Client: The target is curli production assembly/transport component CsgE from Salinibacter, with this sequence: MRGLVVDETITPQGRTFYTEFYGVWQSPPVDGFYTVEVREKPTPGRAALVRVFVNDDVTFQARLQPRTDIAERALQAARRTYGYVRSGQGILQIY

The starting antibody Fv is: VH: QVQLVQSGAEVKKPGSSVKVSCKASGGSFSKAIIHWVRQAPGQGLEWIGRIILIMDLTNYNQKFKGRATITADKSTSTAYMELSSLRSEDTAVYYCARGGERSPNVLGYWGQGTLVTVSS VL: QIQLTQSPSSLSASVGDRVTITCSASSSVLAIYWYQQKPGKAPKAWIYYTSKLESGVPSRFSGSGSGTDYTLTISSLQPEDFATYYCQQTDPSSATFGGGTKVEIK

The predicted pose of the binder on its target:
């Protein structure tokens, strides 16, 4: 069972990114509490800036343009975010 | 062009193991998600598990956890699925499948299938 | 693990009929993927992200839905559409298929 993962995407491109990210996301074996958020900021030219957060730390960001391979970006985001959480960075530990 | 070529049909006895190979060509293997799906005669599709090569992670259908092992050899672009403690109900065609160009989670490319027959 | 229930399990229809196949998830999913399979062949990806057609899929096919309830619709059935259709979801802990819907000639 994955931990809490929050979708805050807005555009169809952002929703695609979230769907692909969620499809491969799994919680690393760590002690502590964390949340994963996928946020989106609109940018000029109808490109979307997506960012993945673990608590308050950004683990990945990318600009989603019409020709962007959104699924590949989402996989890279999942890999980077998994590594970040697995390292214990930004995780609130409960002793 | 992505192609997946599987090993040949096998006849196995109950209690033994089988290891099916799936050699990929075309596309980037290291970025692939390789799934294993089986289909018993006259039955539907049953997902066995997957390997997410970019993350070096595997996921299994709970039904097969403990019996199925999915591995890959990036140097030969080959994925493997091993099923142990075979029973007659494991008789099926075993497919490997890979993510398509639209999404790595969509099974866009399929191997030809490997018939595994388990009989005494 | 999310269970997918397809309905009906089989149907008989005539060329030109409108056909609707449902896929119900035991809990909410983000998207459903559809596959077409003909006897003796591997499945083919058909619809992705719930409603988007794969390359080469005729426009008479459509997909819709959200949450737990999804459909595949063929607006005017053609002879080449007689096949078994499967829905799938991709939860990273378990990717599951529906039981399939066989579309047969009446």
């Amino acid at each position: 069972m994955r931990g809490l993962v929050v979708d805050e995407t807005i555009t169809p491109q952002g929703r695609t990114f979230y769907t692909e990210f969620y499809g491969v996301w799994q919680s690393p074996p760590v002690d502590g509490f964390y949340t994963v958020e996928v946020r989106e900021k609109p940018t000029p030219g109808r490109a979307a800036l997506v960012r993945v957060f673990v608590n308050d730390d950004v683990t990945f960001q990318a600009r989603l343009q019409p020709r962007t391979d959104i699924a590949e970006r989402a996989l890279q985001a999942a890999r980077r975010t998994y590594g970040y959480v697995r390292s214990g960075q930004g995780i609130l530990q409960i002793y | 062009q992505v192609q997946l070529v599987q090993s040949g049909a096998e006849v196995k006895k109950p209690g033994s193991s089988v290891k099916v190979s799936c050699k990929a060509s075309g596309g980037s293997f290291s970025k692939a998600i390789i799934h294993w799906v089986r289909q018993a005669p006259g039955q539907g599709l049953e997902w066995i598990g997957r390997i997410i090569l970019i993350m070096d992670l595997t996921n299994y259908n709970q039904k097969f956890k403990g019996r199925a092992t999915i591995t890959a050899d990036k140097s030969t672009s080959t994925a493997y699925m091993e099923l142990s403690s075979l029973r007659s109900e494991d008789t099926a065609v075993y497919y490997c499948a890979r993510g398509g160009e639209r999404s790595p989670n969509v099974l866009g490319y399929w191997g030809q299938g490997t018939l595994v027959t388990v009989s005494s | 693990q999310i269970q997918l229930t397809q309905s009906p399990s089989s149907l008989s229809a005539s060329v030109g009929d409108r056909v609707t196949i449902t896929c119900s998830a035991s809990s909410s999913v983000l998207a459903i993927y559809w596959y077409q399979q003909k006897p003796g062949k591997a499945p083919k990806a058909w619809i992705y992200y719930t409603s988007k057609l794969e390359s080469g899929v005729p426009s008479r096919f459509s997909g819709s839905g959200s949450g737990t309830d999804y459909t595949l619709t063929i607006s005017s059935l053609q002879p080449e559409d007689f096949a078994t259709y499967y829905c799938q979801q991709t939860d990273p802990s378990s990717a599951t298929f529906g039981g399939g819907t066989k579309v047969e000639i009446k």

Consultant: All structures here are model-generated, and every effect on binding is predicted from them rather than measured.

Client: Numbering sequentially along each chain, heavy Arg50 in CDR-H2 hydrogen-bonds to the backbone of target Gly23. Is heavy R50E predicted to be tolerated without loss of affinity?

Consultant: No, predicted affinity falls sharply, and the parent sequence keeps arginine. The variant has no reliable bound arrangement, so its contacts are unknown. Glutamate is shorter, oppositely charged and unable to donate a hydrogen bond to a backbone carbonyl, so it probably removes an anchor.

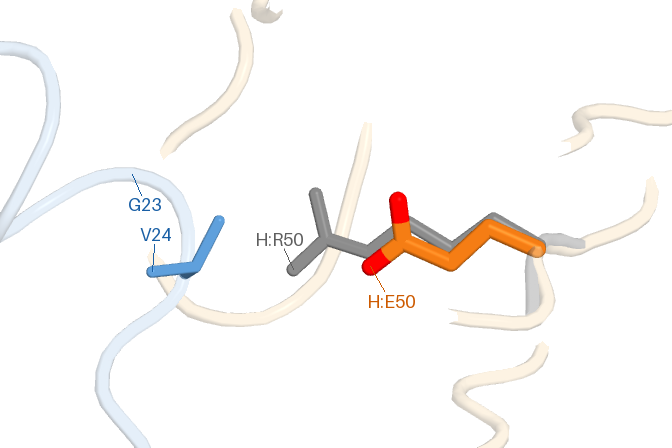
Heavy R50E laid onto the parent's pose near target Gly23 and Val24, with the old side chain gray, the new one orange and target residues blue. In every panel, a dashed line is a polar contact in that particular model; the text goes by what most predictions agree on, which may be fewer bonds.

Client: Light Tyr49 in CDR-L2 lies against target Thr16, Thr19 and Glu20 and hydrogen-bonds to that glutamate. Do the predictions classify light Y49A as affinity-enhancing, affinity-reducing or neutral?

Consultant: Affinity-reducing. Alanine only grazes target Glu20. Heavy Pro104 and Asn105 gain contacts with target Glu20 and Gly23, respectively, but these apparently cannot replace a broad ring against the helix and a hydroxyl for the carboxylate.

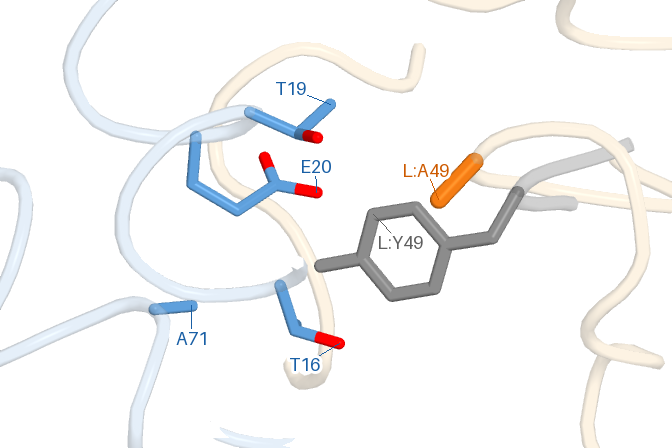
Light Y49A with target Thr16, Thr19, Glu20 and Ala71.

Client: Light Pro92 in CDR-L3 rests on target Tyr22. Can light P92I be regarded as beneficial for engaging the target?

Consultant: No, it is predicted to be detrimental. Isoleucine still meets target Tyr22 and also reaches Arg2, so the contacts do not explain the loss. Proline's restricted backbone may hold the loop in a useful shape.

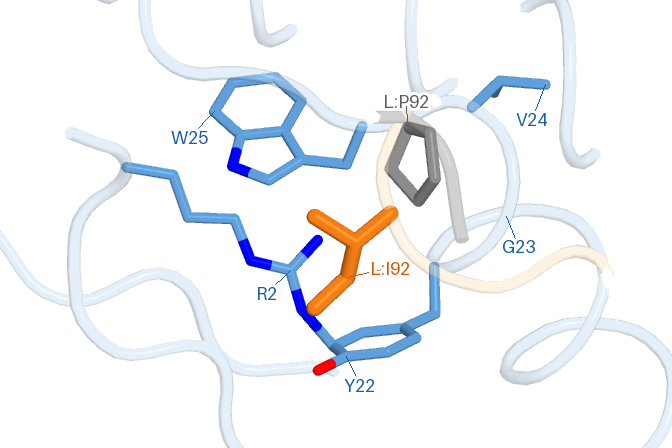
Light P92I with target Arg2, Tyr22, Gly23, Val24 and Trp25.

Client: Heavy Asn105 in CDR-H3 just brushes target Glu20, Gly23 and Val24. Is predicted binding up, down or flat after heavy N105H?

Consultant: Down. Histidine presses against all three and hydrogen-bonds to both the backbone and side chain of target Glu20, which heavy Pro104 now contacts too. These additions do not account for the decline. Perhaps burying a polar ring costs more than its hydrogen bonds repay.

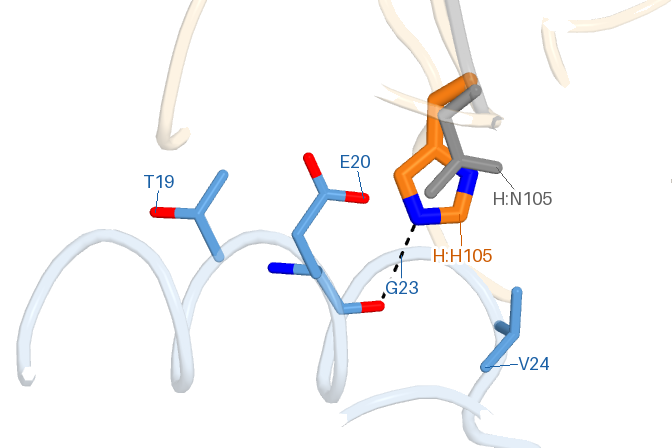
Heavy N105H with target Thr19, Glu20, Gly23 and Val24.

Client: Heavy N105L replaces that same loosely engaged asparagine with leucine. Is it tolerated?

Consultant: Yes, and predicted affinity even improves, so heavy N105L joins the parent sequence. Leucine settles against target Glu20 and Gly23. Glycine has no side chain and leaves the helix surface open, and a nonpolar group can plausibly cover that spot without the cost of stripping water from an amide.

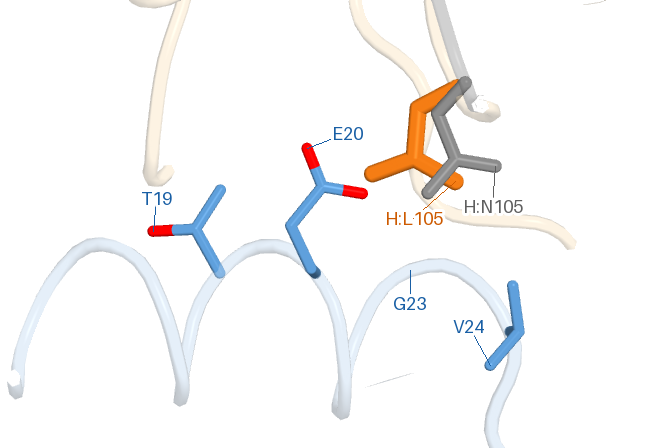
Heavy N105L with target Thr19, Glu20, Gly23 and Val24.

Client: Heavy Arg102 in CDR-H3 makes only glancing contact with target Glu20 and Ala71. How would you classify the heavy R102S variant?

Consultant: Neutral in predicted affinity, so arginine stays. Serine makes no lasting target contact. Heavy Pro104 gains target Glu20 and Ala71, and heavy Leu105 gains target Thr19, while light Pro92 loses target Arg2 and Gly23. These shifts may offset one another, and the arginine's charge seems to contribute little.

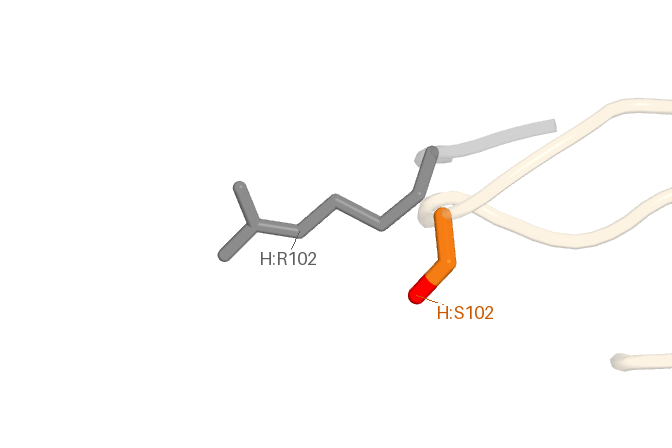
Heavy R102S, with no target residue close enough to be drawn.

Client: Next door, heavy Ser103 hydrogen-bonds to target Glu20. Is heavy S103G expected to benefit binding?

Consultant: No, it is predicted to be strongly detrimental. Glycine loses the bond and only skims target Glu20 and Ala71. Elsewhere, target Val24 trades heavy Ile52 for heavy Ile33, heavy Met55 picks up target Gln26, and light Pro92 leaves target Arg2 and Gly23. Removing the hydroxyl while loosening the backbone probably unsettles CDR-H3 and the fit around it.

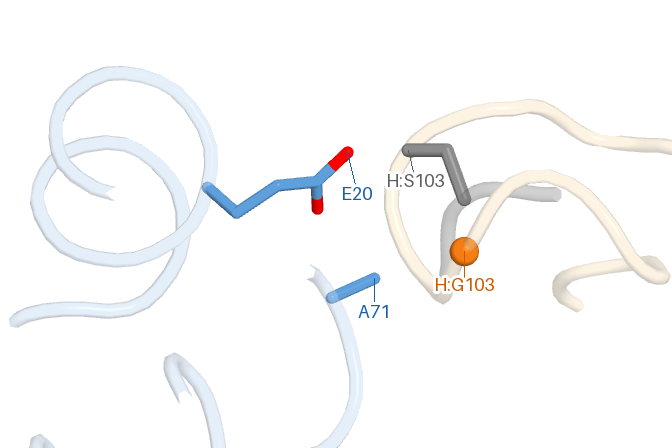
Heavy S103G with target Glu20 and Ala71.

Client: Light Y49N puts a small amide in place of the tyrosine that spans target Thr16, Thr19 and Glu20. Up, down or flat?

Consultant: Predicted binding goes down. Asparagine has only faint contact with the two threonines and makes no bond to target Glu20. It can donate hydrogen bonds, but it seems too short to deliver one here or to cover the helix.

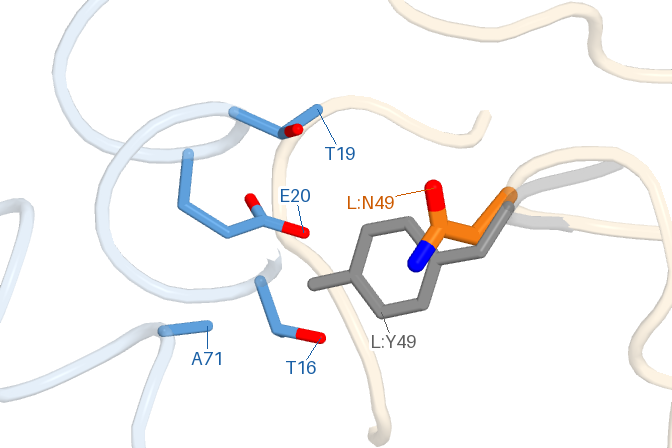
Light Y49N with target Thr16, Thr19, Glu20 and Ala71.

Client: Heavy Leu105 sits against target Glu20 and Gly23. Is heavy L105I tolerated without loss of affinity?

Consultant: No, predicted affinity drops, and leucine stays. Isoleucine touches the same two residues, and heavy Pro104 gains target Ala71, so the contacts offer no clear cause. Branching closer to the backbone may suit this loop less well, which suggests that shape matters alongside hydrophobicity.

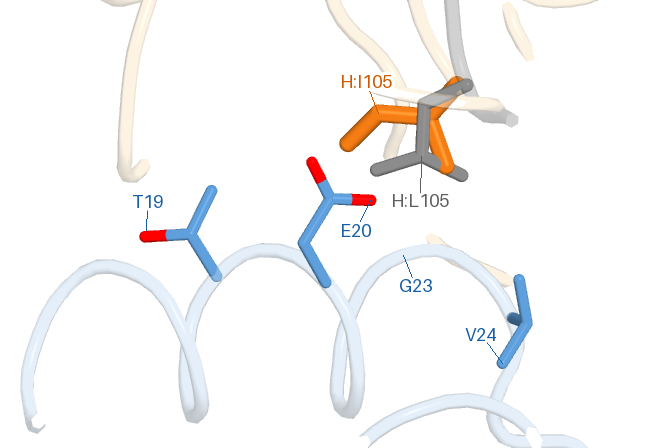
Heavy L105I with target Thr19, Glu20, Gly23 and Val24.

Client: Heavy Met55 in CDR-H2 nestles against target Ala78, Arg79 and Tyr82. Can heavy M55W be regarded as beneficial?

Consultant: No, it is detrimental to modelled binding. Tryptophan keeps those partners, adds target Gln26 and hydrogen-bonds to the backbone of target Val24. Some neighbors gain contacts too, but heavy Arg50 loses its bond to target Gly23, heavy Ile52 leaves target Val24, and heavy Leu57 leaves target Tyr82. The bulky ring likely makes room for itself at their expense, whereas flexible methionine fits among them.

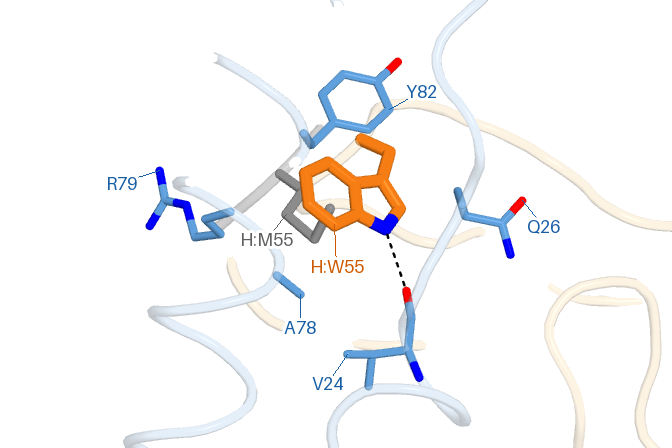
Heavy M55W with target Val24, Gln26, Ala78, Arg79 and Tyr82.

Client: Light Y49K puts a positive charge where tyrosine covers target Thr16 and Thr19 and bonds to Glu20. Which way does predicted binding move?

Consultant: Far down, with no dependable pose from which to read contacts. Lysine could in principle pair with glutamate, but a flexible, charged chain is probably a poor substitute for a flat ring. Like alanine and asparagine, it lacks the aromatic surface this position appears to need.

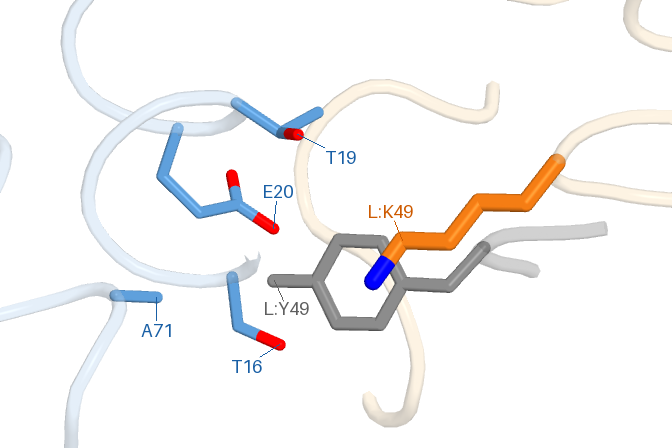
Light Y49K with target Thr16, Thr19, Glu20 and Ala71.

Client: In the current parent sequence, light Pro92 contacts target Arg2 and Gly23. Is the light P92W variant affinity-enhancing, affinity-reducing or neutral?

Consultant: Affinity-reducing, by prediction. Tryptophan lies against target Tyr22 instead, while heavy Pro104 gains target Glu20 and Ala71. Both isoleucine and tryptophan fare worse than proline, consistent with a loop that prefers a compact, constrained residue over added hydrophobic bulk.

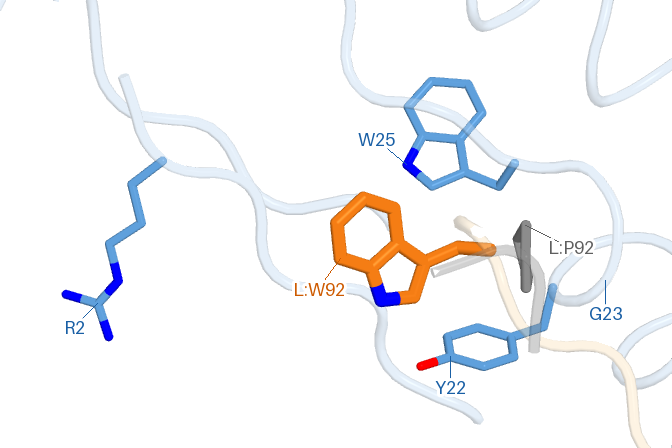
Light P92W with target Arg2, Tyr22, Gly23 and Trp25.

Client: Heavy Pro104 in CDR-H3 now only grazes target Glu20 and Ala71. Can heavy P104K be regarded as beneficial for engagement?

Consultant: Yes, it is predicted to be beneficial, and it joins heavy N105L in the parent sequence. Lysine rests against target Ala71, and its backbone hydrogen-bonds to target Glu20. Heavy Leu105 gains target Thr19, although light Pro92 loses target Arg2 and Gly23. Proline has no backbone NH, so supplying that donor is a likely reason for the gain. Positive charge may also suit the acidic surroundings, but this variant does not separate the two effects.

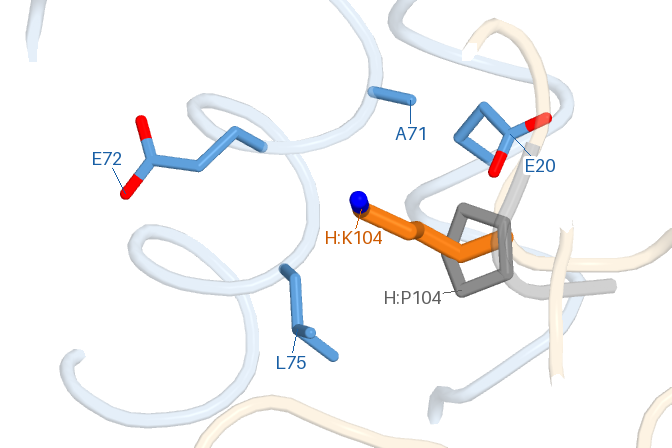
Heavy P104K with target Glu20, Ala71, Glu72 and Leu75.

Client: Heavy Val106 in CDR-H3 has no persistent contact with the target. Up, down or flat after heavy V106I?

Consultant: Predicted binding is flat, and valine stays. Isoleucine does not engage the target either, so its extra carbon presumably has nothing to add at the interface.

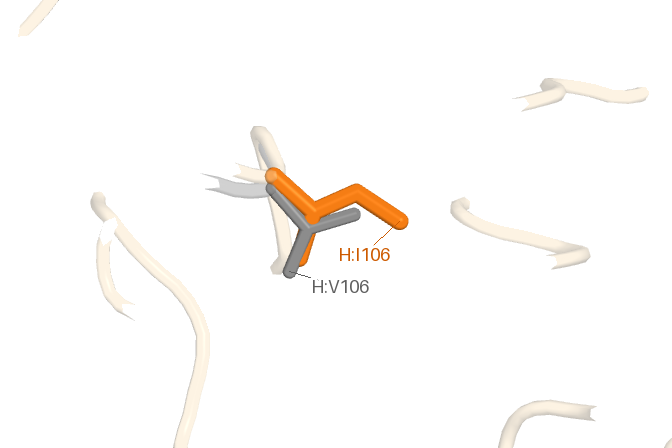
Heavy V106I, with no target residue near enough to appear.

Client: Light Asp91 in CDR-L3 also lacks a stable target contact. Is light D91T tolerated?

Consultant: Yes, with predicted affinity essentially unchanged, though the mutation is not carried forward. Threonine just brushes target Gly23. Neither side chain seems engaged enough for the loss of charge to matter.

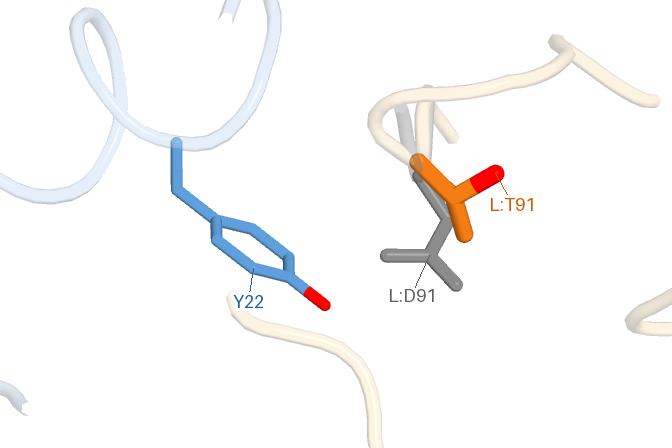
Light D91T with target Tyr22.

Client: Heavy Lys31 in CDR-H1 forms a salt bridge with target Glu72 in the starting design, but only skims Glu72 and Leu75 in the current parent sequence. How would you classify heavy K31S?

Consultant: Neutral in the predictions, so lysine stays. Serine makes the same faint contacts, while heavy Lys104 gains a salt bridge with target Glu72 and contact with Leu75. That lysine may compensate for the one removed, which already appears peripheral.

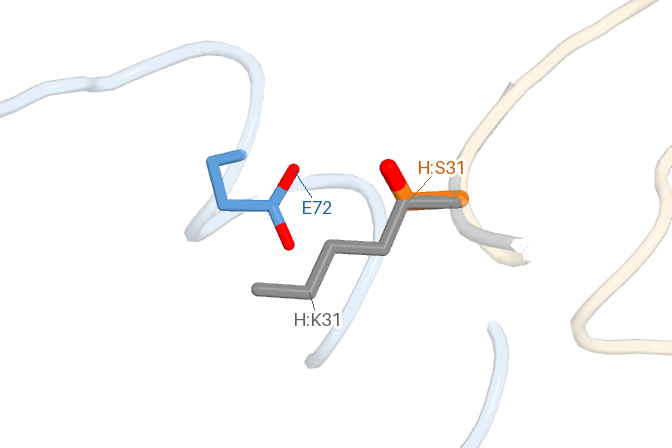
Heavy K31S with target Glu72.

Client: Which design is best overall?

Consultant: The variant carrying heavy P104K and N105L, which is predicted to bind far better than the starting design and has a confidently modelled interface. Its sequence is: VH: QVQLVQSGAEVKKPGSSVKVSCKASGGSFSKAIIHWVRQAPGQGLEWIGRIILIMDLTNYNQKFKGRATITADKSTSTAYMELSSLRSEDTAVYYCARGGERSKLVLGYWGQGTLVTVSS VL: QIQLTQSPSSLSASVGDRVTITCSASSSVLAIYWYQQKPGKAPKAWIYYTSKLESGVPSRFSGSGSGTDYTLTISSLQPEDFATYYCQQTDPSSATFGGGTKVEIK

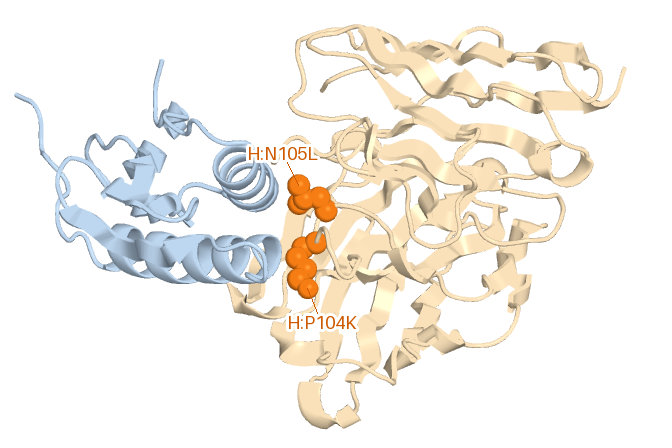
The whole final complex, with the target pale blue, the binder pale orange and the side chains from heavy P104K and N105L as orange spheres.

Client: What does this target want from a binder?

Consultant: The predictions favor well-placed hydrogen-bond donors around target Glu20: heavy Ser103, the backbone of heavy Lys104, and light Tyr49, whose ring also covers target Thr16 and Thr19. Beside them, they favor leucine at heavy position 105, over target Thr19, Glu20 and Gly23, and arginine at heavy position 50, reaching the backbone of target Gly23.

In CDR-H2, flexible heavy Met55 is preferred to tryptophan against target Ala78, Arg79 and Tyr82. Heavy Ile52, Ile54 and Leu57 extend the nonpolar surface, heavy Asn59 bonds to target Gln26, and light Leu30 covers target Tyr18, Thr19 and Tyr22, though no mutation tests those five. Compact light Pro92 is favored beside target Tyr22.

The predictions argue against reversing the charge at heavy position 50, removing the ring at light 49, putting glycine at heavy 103, using histidine or isoleucine at heavy 105, and adding bulk at heavy 55 or light 92. Heavy positions 31, 102 and 106 and light 91 each accept the one substitution tried. Extra contacts alone are a poor guide, since the favored mutations improve the local fit while leaving the hydrogen bonds to target Glu20 and Gly23 in place.